How do you grip a protein surface where aromatic rings, prolines and glycines lie right beside polar and charged side chains? A binder has to cover the oily parts while offering the polar groups something in exchange for the water they lose. That is our problem on this target, a PadR family transcriptional regulator from Frondihabitans sp. PhB188.

Here is the target sequence: MGGFGRGGDRSRRSRARPGNIRLVILALLGEAPSNGYALMKSIAERTDNAWQPSPGSMYPTLSQLVDNDLIHDTKSGGQQTFALTTEGATFEAAHTAEIDDAWNEARANTNPDGDEFLASALKLAGATKQFSFSATPEQRKAGRNKMDEARRALYSILAE

We start from a 64-residue minibinder that meets it with two helices: GPSPEEVEAFYERFDAIDDRFRRRIRRARRAGASSEEILALYDQRADAWARLDEAYERFLAENQ

Folding the sequences together gives this model.
């Protein structure tokens, strides 16, 4: 007589998507240069504390934005701040709808603190890159098998 | 809850790691470092950030 409460519905929404923190950082830097702590506070304020990203989410994202030349670091009085580049300002202006969606998703999310699943995926990607650089042929075969198992497991979870 | 000053101090520690490795990577690239050497620097930064993030999460849990 069980079966009550099983949902096949995707209404249990995931947390803010990985790209969302990148988009809101760009939007905030479009208003003024800022630093990582101030950016976190602004995200929390704009989302009524529904989203308070950790520095562990913030700094890899900031670093990626610098590496992609969308922002640059500046130093004023010895404090590191970030500001949009010309490319970053162009990107922000071209993605206003996605930025609005990112803010709306964060406000609507009941568990808005970064996407732990994505954090795990990024850690795996880094480990895979390092692994492929150093692994023997036997280790590569074993590593591939583990990755194939993980891929199949994810599909199995989605089918439930 | 956690004090604002302590949270800011963690952010400053993350920022210092970012700044240090950014300078190291730029210097290594100018010196002609190999792809393997550059990837090792990125990995060292990721490890440093991961360890600091673990400390931050423990700090938050202790100050619920």
């Amino acid at each position: 007589m069980g079966g009550f409460g099983r949902g096949g519905d995707r209404s249990r929404r995931s947390r803010a998507r990985p790209g969302n923190i990148r988009l809101v950082i760009l939007a905030l830097l479009g208003e003024a240069p800022s630093n990582g702590y101030a950016l976190m506070k602004s995200i929390a304020e704009r989302t009524d504390n529904a989203w308070q990203p950790s520095p562990g989410s913030m700094y890899p994202t900031l670093s990626q934005l610098v590496d992609n030349d969308l922002i640059h670091d500046t130093k004023s009085g010895g404090q590191q701040t970030f500001a949009l580049t010309t490319e970053g300002a162009t990107f922000e202006a071209a993605h206003t709808a996605e930025i609005d969606d990112a803010w709306n998703e964060a406000r609507a999310n009941t568990n808005p603190d970064g996407d732990e699943f994505l954090a795990s995926a990024l850690k795996l990607a880094g480990a895979t890159k390092q692994f492929s650089f150093s692994a023997t042929p036997e280790q590569r075969k074993a590593g591939r098998n583990k990755m194939d198992e993980a891929r199949r497991a994810l599909y199995s979870i989605l089918a439930e | 809850g956690p004090s604002p000053e302590e949270v800011e101090a963690f952010y400053e520690r993350f920022d210092a790691i970012d700044d240090r490795f950014r300078r190291r990577i730029r210097r290594a690239r100018r010196a002609g470092a190999s792809s393997e050497e550059i990837l090792a620097l990125y990995d060292q930064r990721a490890d440093a950030w991961a360890r600091l993030d673990e400390a931050y999460e423990r700090f938050l849990a202790e100050n619920q």

Every structure here is modelled, and every effect on binding is predicted from those models rather than measured.

## Trial 1: Positions 22 and 56

We begin by changing Arg22 to Glu in the binder's first helix and Tyr56 to Leu in its second. The pair is predicted to destabilize the complex greatly. Arg22 rests against the target's Val66 and Asp73, and Tyr56 against its Ser54 and Pro55. The variant cannot be placed reliably, so we can only suspect repulsion between acids, the missing ring, or both.

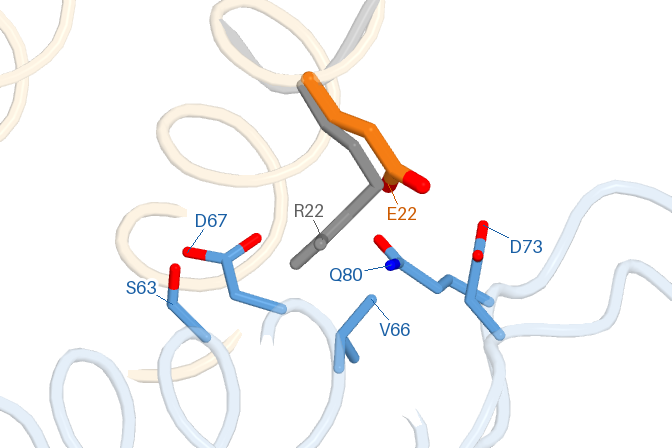
Arg22 to Glu, overlaid on the earlier pose, with the old side chain gray, the new one orange, and target residues including Val66 and Asp73 blue. Each close-up shows one of several predicted models, with close polar atoms joined by dashes; only those that persist from model to model count as bonds in the text.

## Trial 2: Positions 23 and 26

Next come Arg23 to Glu and Arg26 to Tyr in the first helix, together predicted to destabilize the complex. Arg23 only grazes the target's Lys75, but Arg26 forms a salt bridge with its Asp73. Neither newcomer keeps a steady contact, and the binder's Asp18 leaves target Tyr59. The lost bridge may contribute.

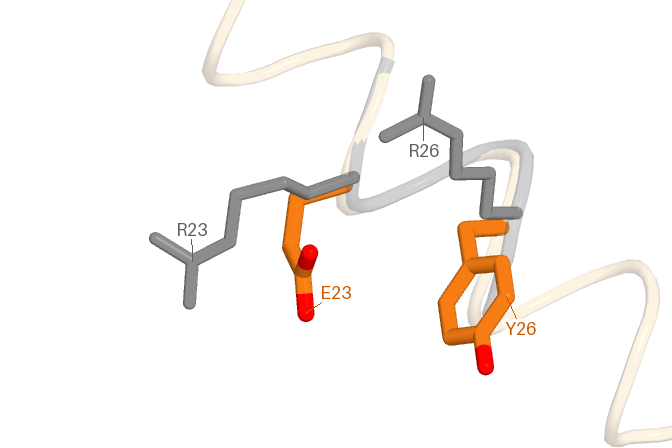
Arg23 to Glu and Arg26 to Tyr, with no target residue near enough to draw.

## Trial 3: Positions 15 and 56

Pairing Asp15 to Thr with Tyr56 to Val is predicted to destabilize the complex severely. From the first helix, Asp15 hydrogen-bonds to target Tyr59 and touches Gln80. Both new side chains branch near the backbone, which helices tend to dislike, but without a dependable pose we cannot blame either one.

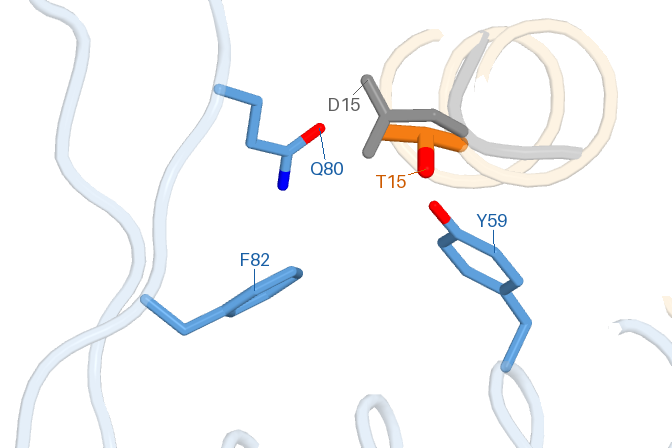
Asp15 to Thr, overlaid on the earlier pose beside target Tyr59, Gln80 and Phe82.

## Trial 4: Position 45

Now take a single replacement in the second helix, Arg45 to His. A large destabilization is predicted. Arginine hydrogen-bonds to the target's Ser63, and the shorter, mostly neutral histidine may lack the reach or charge this spot needs. The modelling leaves its contacts unresolved.

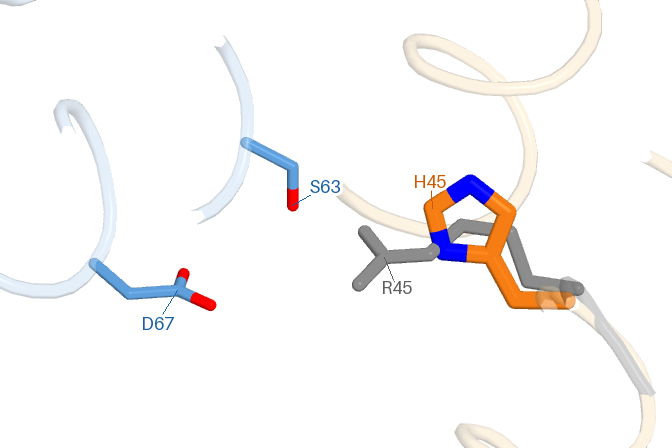
Arg45 to His, overlaid on the earlier pose near target Ser63 and Asp67.

## Trial 5: Position 22

Arg22 to Gln, on its own, is predicted to destabilize the complex. Glutamine lets go of target Val66 and Asp73, the binder shifts, and its Arg26 loses the bridge to Asp73. There are gains, including a bridge from binder Asp15 to target Lys75, but apparently not enough. A long, positive side chain seems suited to this acidic neighbour.

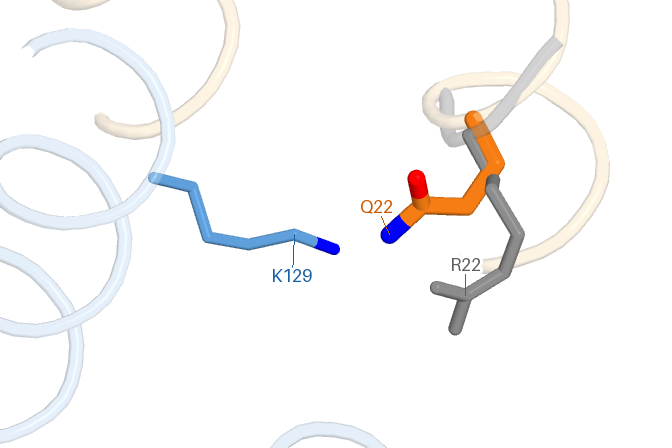
Arg22 to Gln in the new pose, with target Lys129.

## Trial 6: Position 49

In the second helix we change Trp49 to Tyr, which is predicted to stabilize the complex. The smaller ring covers the same target residues, Tyr59, Pro60 and Ser63, while binder Arg45 goes from hydrogen-bonding with Ser63 to resting against it. These contacts don't explain the gain. Tyr49 is carried forward in the current lead.

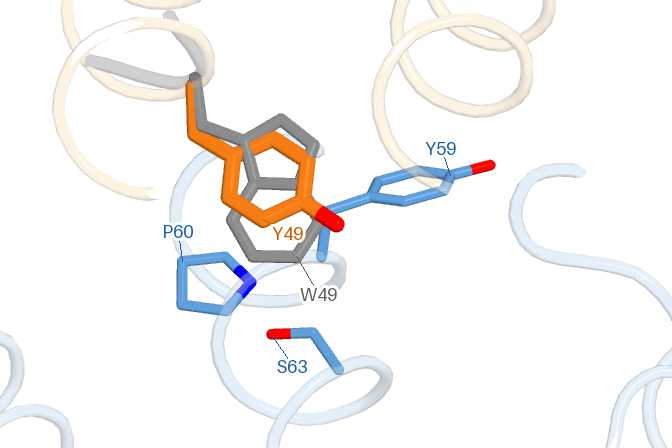
Trp49 to Tyr against target Tyr59, Pro60 and Ser63.

## Trial 7: Position 56

With Tyr56 to His, the prediction is a far less stable complex. In the current lead, this tyrosine lies on the target's Pro55, and aromatic faces pair well with proline rings. Histidine, smaller and more polar, may cover it poorly, though we have no trustworthy pose to check.

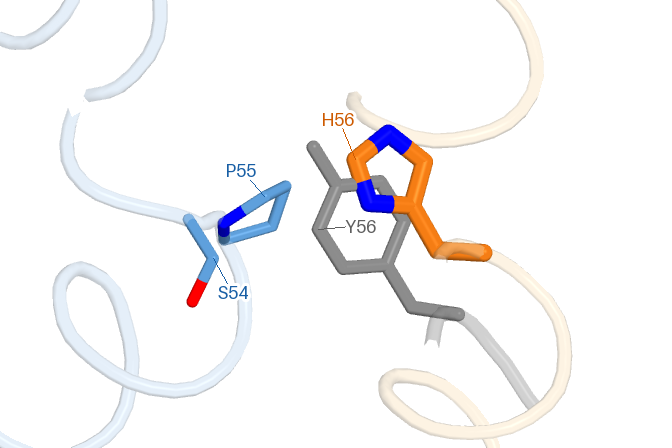
Tyr56 to His beside target Ser54 and Pro55.

## Trial 8: Positions 45 and 56

Arg45 to Tyr and Tyr56 to Phe are jointly predicted to destabilize the complex sharply. Arg45 now touches target Ser63 and forms a salt bridge with Asp67, which tyrosine cannot do. Phenylalanine keeps the ring at 56 but drops its hydroxyl. No clear binding arrangement emerges, and we cannot separate the two effects.

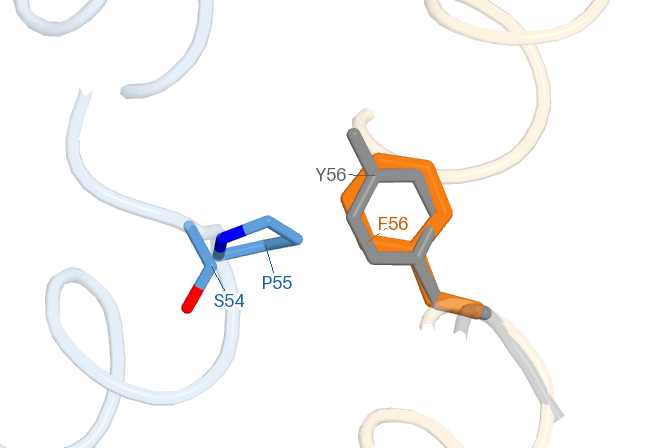
Tyr56 to Phe, overlaid on the earlier pose by target Ser54 and Pro55.

## Trial 9: Positions 11 and 15

Back in the first helix, Tyr11 to Trp with Asp15 to Ser is predicted to stabilize the complex. Tyr11 sits among the target's Gly36, Tyr37, Met40, Pro55 and Tyr59. Tryptophan keeps those neighbours and adds Ser54 and Met58, while giving up hydrogen bonds to Pro53 and Tyr59.

Ser15 stays against target Tyr59 but hydrogen-bonds to Gln80 instead, and the binder's Asp18 and Tyr49 gain hydrogen bonds to target Ser63. Broader packing and rearranged polar contacts could both help. Both replacements join the current lead.

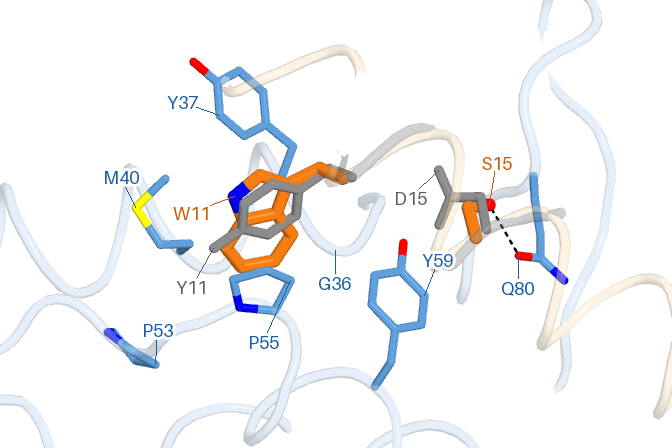
Tyr11 to Trp and Asp15 to Ser, with target residues including Tyr37, Met40, Tyr59 and Gln80.

## Trial 10: Position 11

What about Trp11 to Phe? It is predicted to destabilize the complex. Phenylalanine retains much of the packing but no longer reaches target Ser54 or Tyr59, although binder Tyr56 picks up Ser54. The larger double ring probably fills this space better, and Trp11 stays.

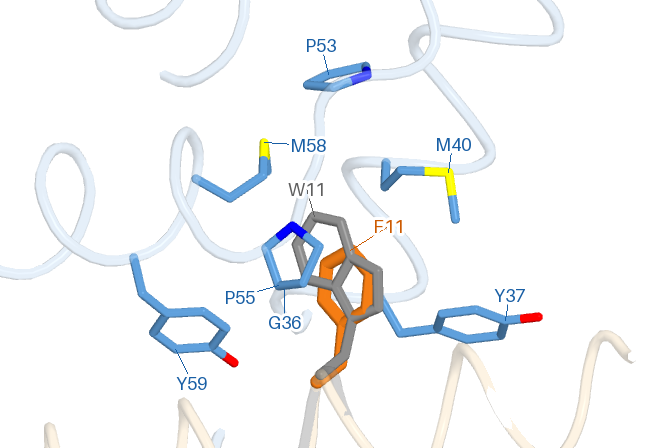
Trp11 to Phe among target residues including Tyr37, Met40, Met58 and Tyr59.

## Trial 11: Positions 8 and 12

Early in the first helix, we change Glu8 to Arg and Glu12 to Asp, and the complex is predicted to become more stable. Arginine lies against target Tyr37, as glutamate did, and neither acid at 12 makes a lasting contact. The binder shifts, but the contacts offer no clear explanation. We keep both replacements.

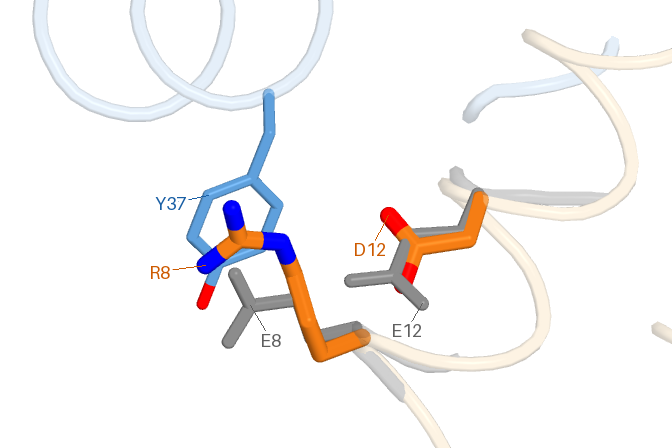
Glu8 to Arg and Glu12 to Asp, with target Tyr37.

## Trial 12: Positions 14 and 26

Further along that helix, Phe14 to His plus Arg26 to Leu is predicted to destabilize the complex strongly. Phe14 covers the target's Pro55, Gly56 and Tyr59, and histidine loses Gly56. Leucine gives up the salt bridge to target Asp73, and the binder moves. Either loss could matter.

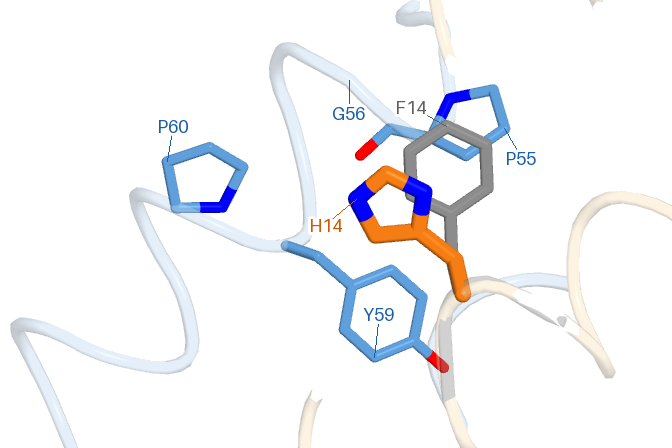
Phe14 to His near target Pro55, Gly56, Tyr59 and Pro60.

## Trial 13: Position 14

For Phe14 to Asn alone, the predicted destabilization is large, and the binder finds no convincing placement. A small polar amide is presumably a poor substitute for a flat ring lying across target Pro55, Gly56 and Tyr59.

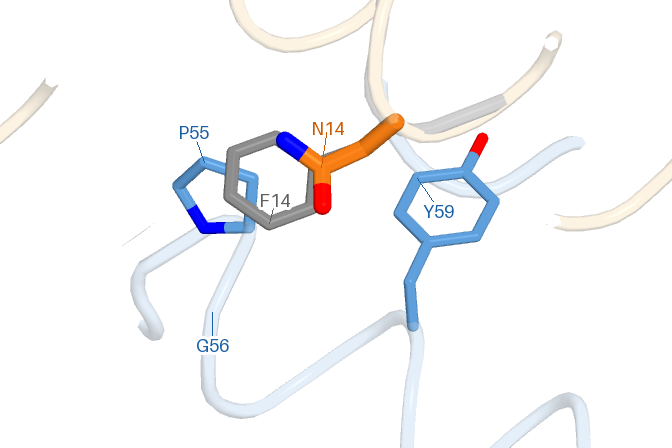
Phe14 to Asn, overlaid on the earlier pose at target Pro55, Gly56 and Tyr59.

## Trial 14: Position 18

One helical turn away, Asp18 to Tyr is predicted to stabilize the complex. Aspartate touches target Tyr59 and hydrogen-bonds to Ser63 and Gln80. With the binder repositioned, tyrosine packs against those residues, extends to Val66, Asp73 and Phe82, and hydrogen-bonds to Asp73 instead. A nonpolar ring with a polar tip seems well matched to this mixed patch. Tyr18 enters the current lead.

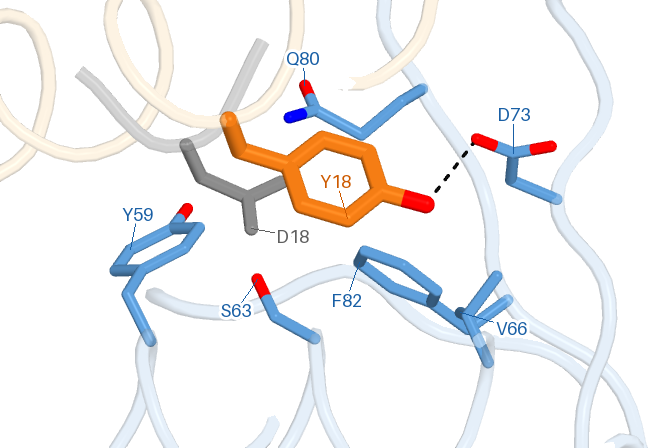
Asp18 to Tyr among target Tyr59, Ser63, Val66, Asp73, Gln80 and Phe82.

## Trial 15: Position 14

Phe14 to His returns, now by itself, and predicted stability is essentially unchanged. Histidine again keeps target Pro55 and Tyr59 and loses Gly56, suggesting that a ring matters more than that particular contact. You might now blame Leu26 for trial 12, but Tyr18 has arrived since, so the comparison is imperfect. We retain Phe14.

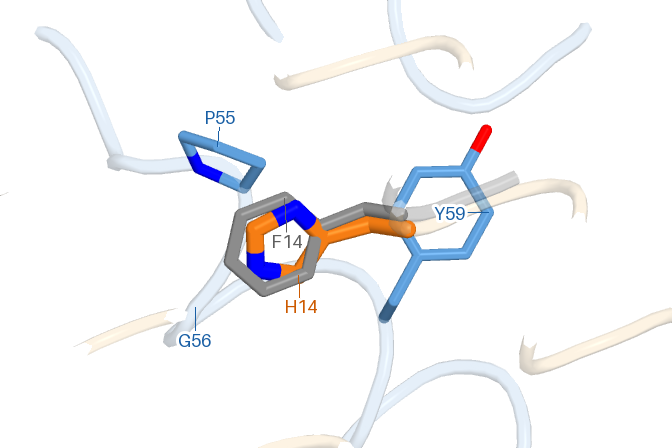
Phe14 to His against target Pro55, Gly56 and Tyr59.

## Trial 16: Positions 45 and 56

Combining Arg45 to Leu with Tyr56 to Trp is predicted to destabilize the complex greatly. Leucine hardly reaches target Ser63 and loses the bridge to Asp67, while tryptophan covers target Ser54 as well as Pro55. The binder shifts, its Tyr18 leaves target Val66, and its Arg23 approaches the target's likewise positive Lys75. Lost charge pairing and added bulk are both plausible causes.

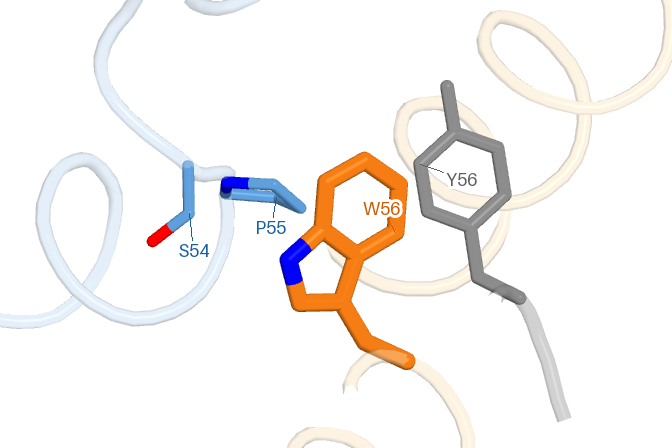
Tyr56 to Trp beside target Ser54 and Pro55.

## What this target asks of a binder

The best design overall comes from trial 14 and is predicted to form a far more stable complex than the start. It carries Glu8 to Arg, Tyr11 to Trp, Glu12 to Asp, Asp15 to Ser, Asp18 to Tyr and Trp49 to Tyr.

Here is its sequence: GPSPEEVRAFWDRFSAIYDRFRRRIRRARRAGASSEEILALYDQRADAYARLDEAYERFLAENQ

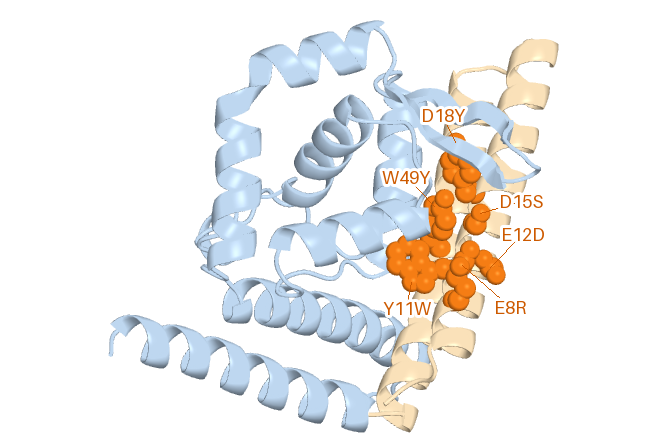
The whole final complex, with the target pale blue, the binder pale orange, and side chains that differ from the start as orange spheres.

The predictions favor aromatic rings around the target's Pro55 and Tyr59. On the binder, that means tryptophan at 11, phenylalanine at 14 (or histidine, alongside Tyr18), and tyrosine at 18, 49 and 56. Beside these, they favor arginines at 22 and 45, paired with target Asp73 and Asp67. Binder Ser15, Arg8 and Asp12 are supported only as parts of paired replacements.

They argue against shrinking the ring at 11, putting a small amide at 14, or trading away the arginines at 22 and 45. Every variant that replaces binder Tyr56 or Arg26 also fares worse, though among those only Tyr56 to His is tested alone. So the pattern they favor is rings over the target's prolines and tyrosines, with long, positive side chains within reach of its aspartates.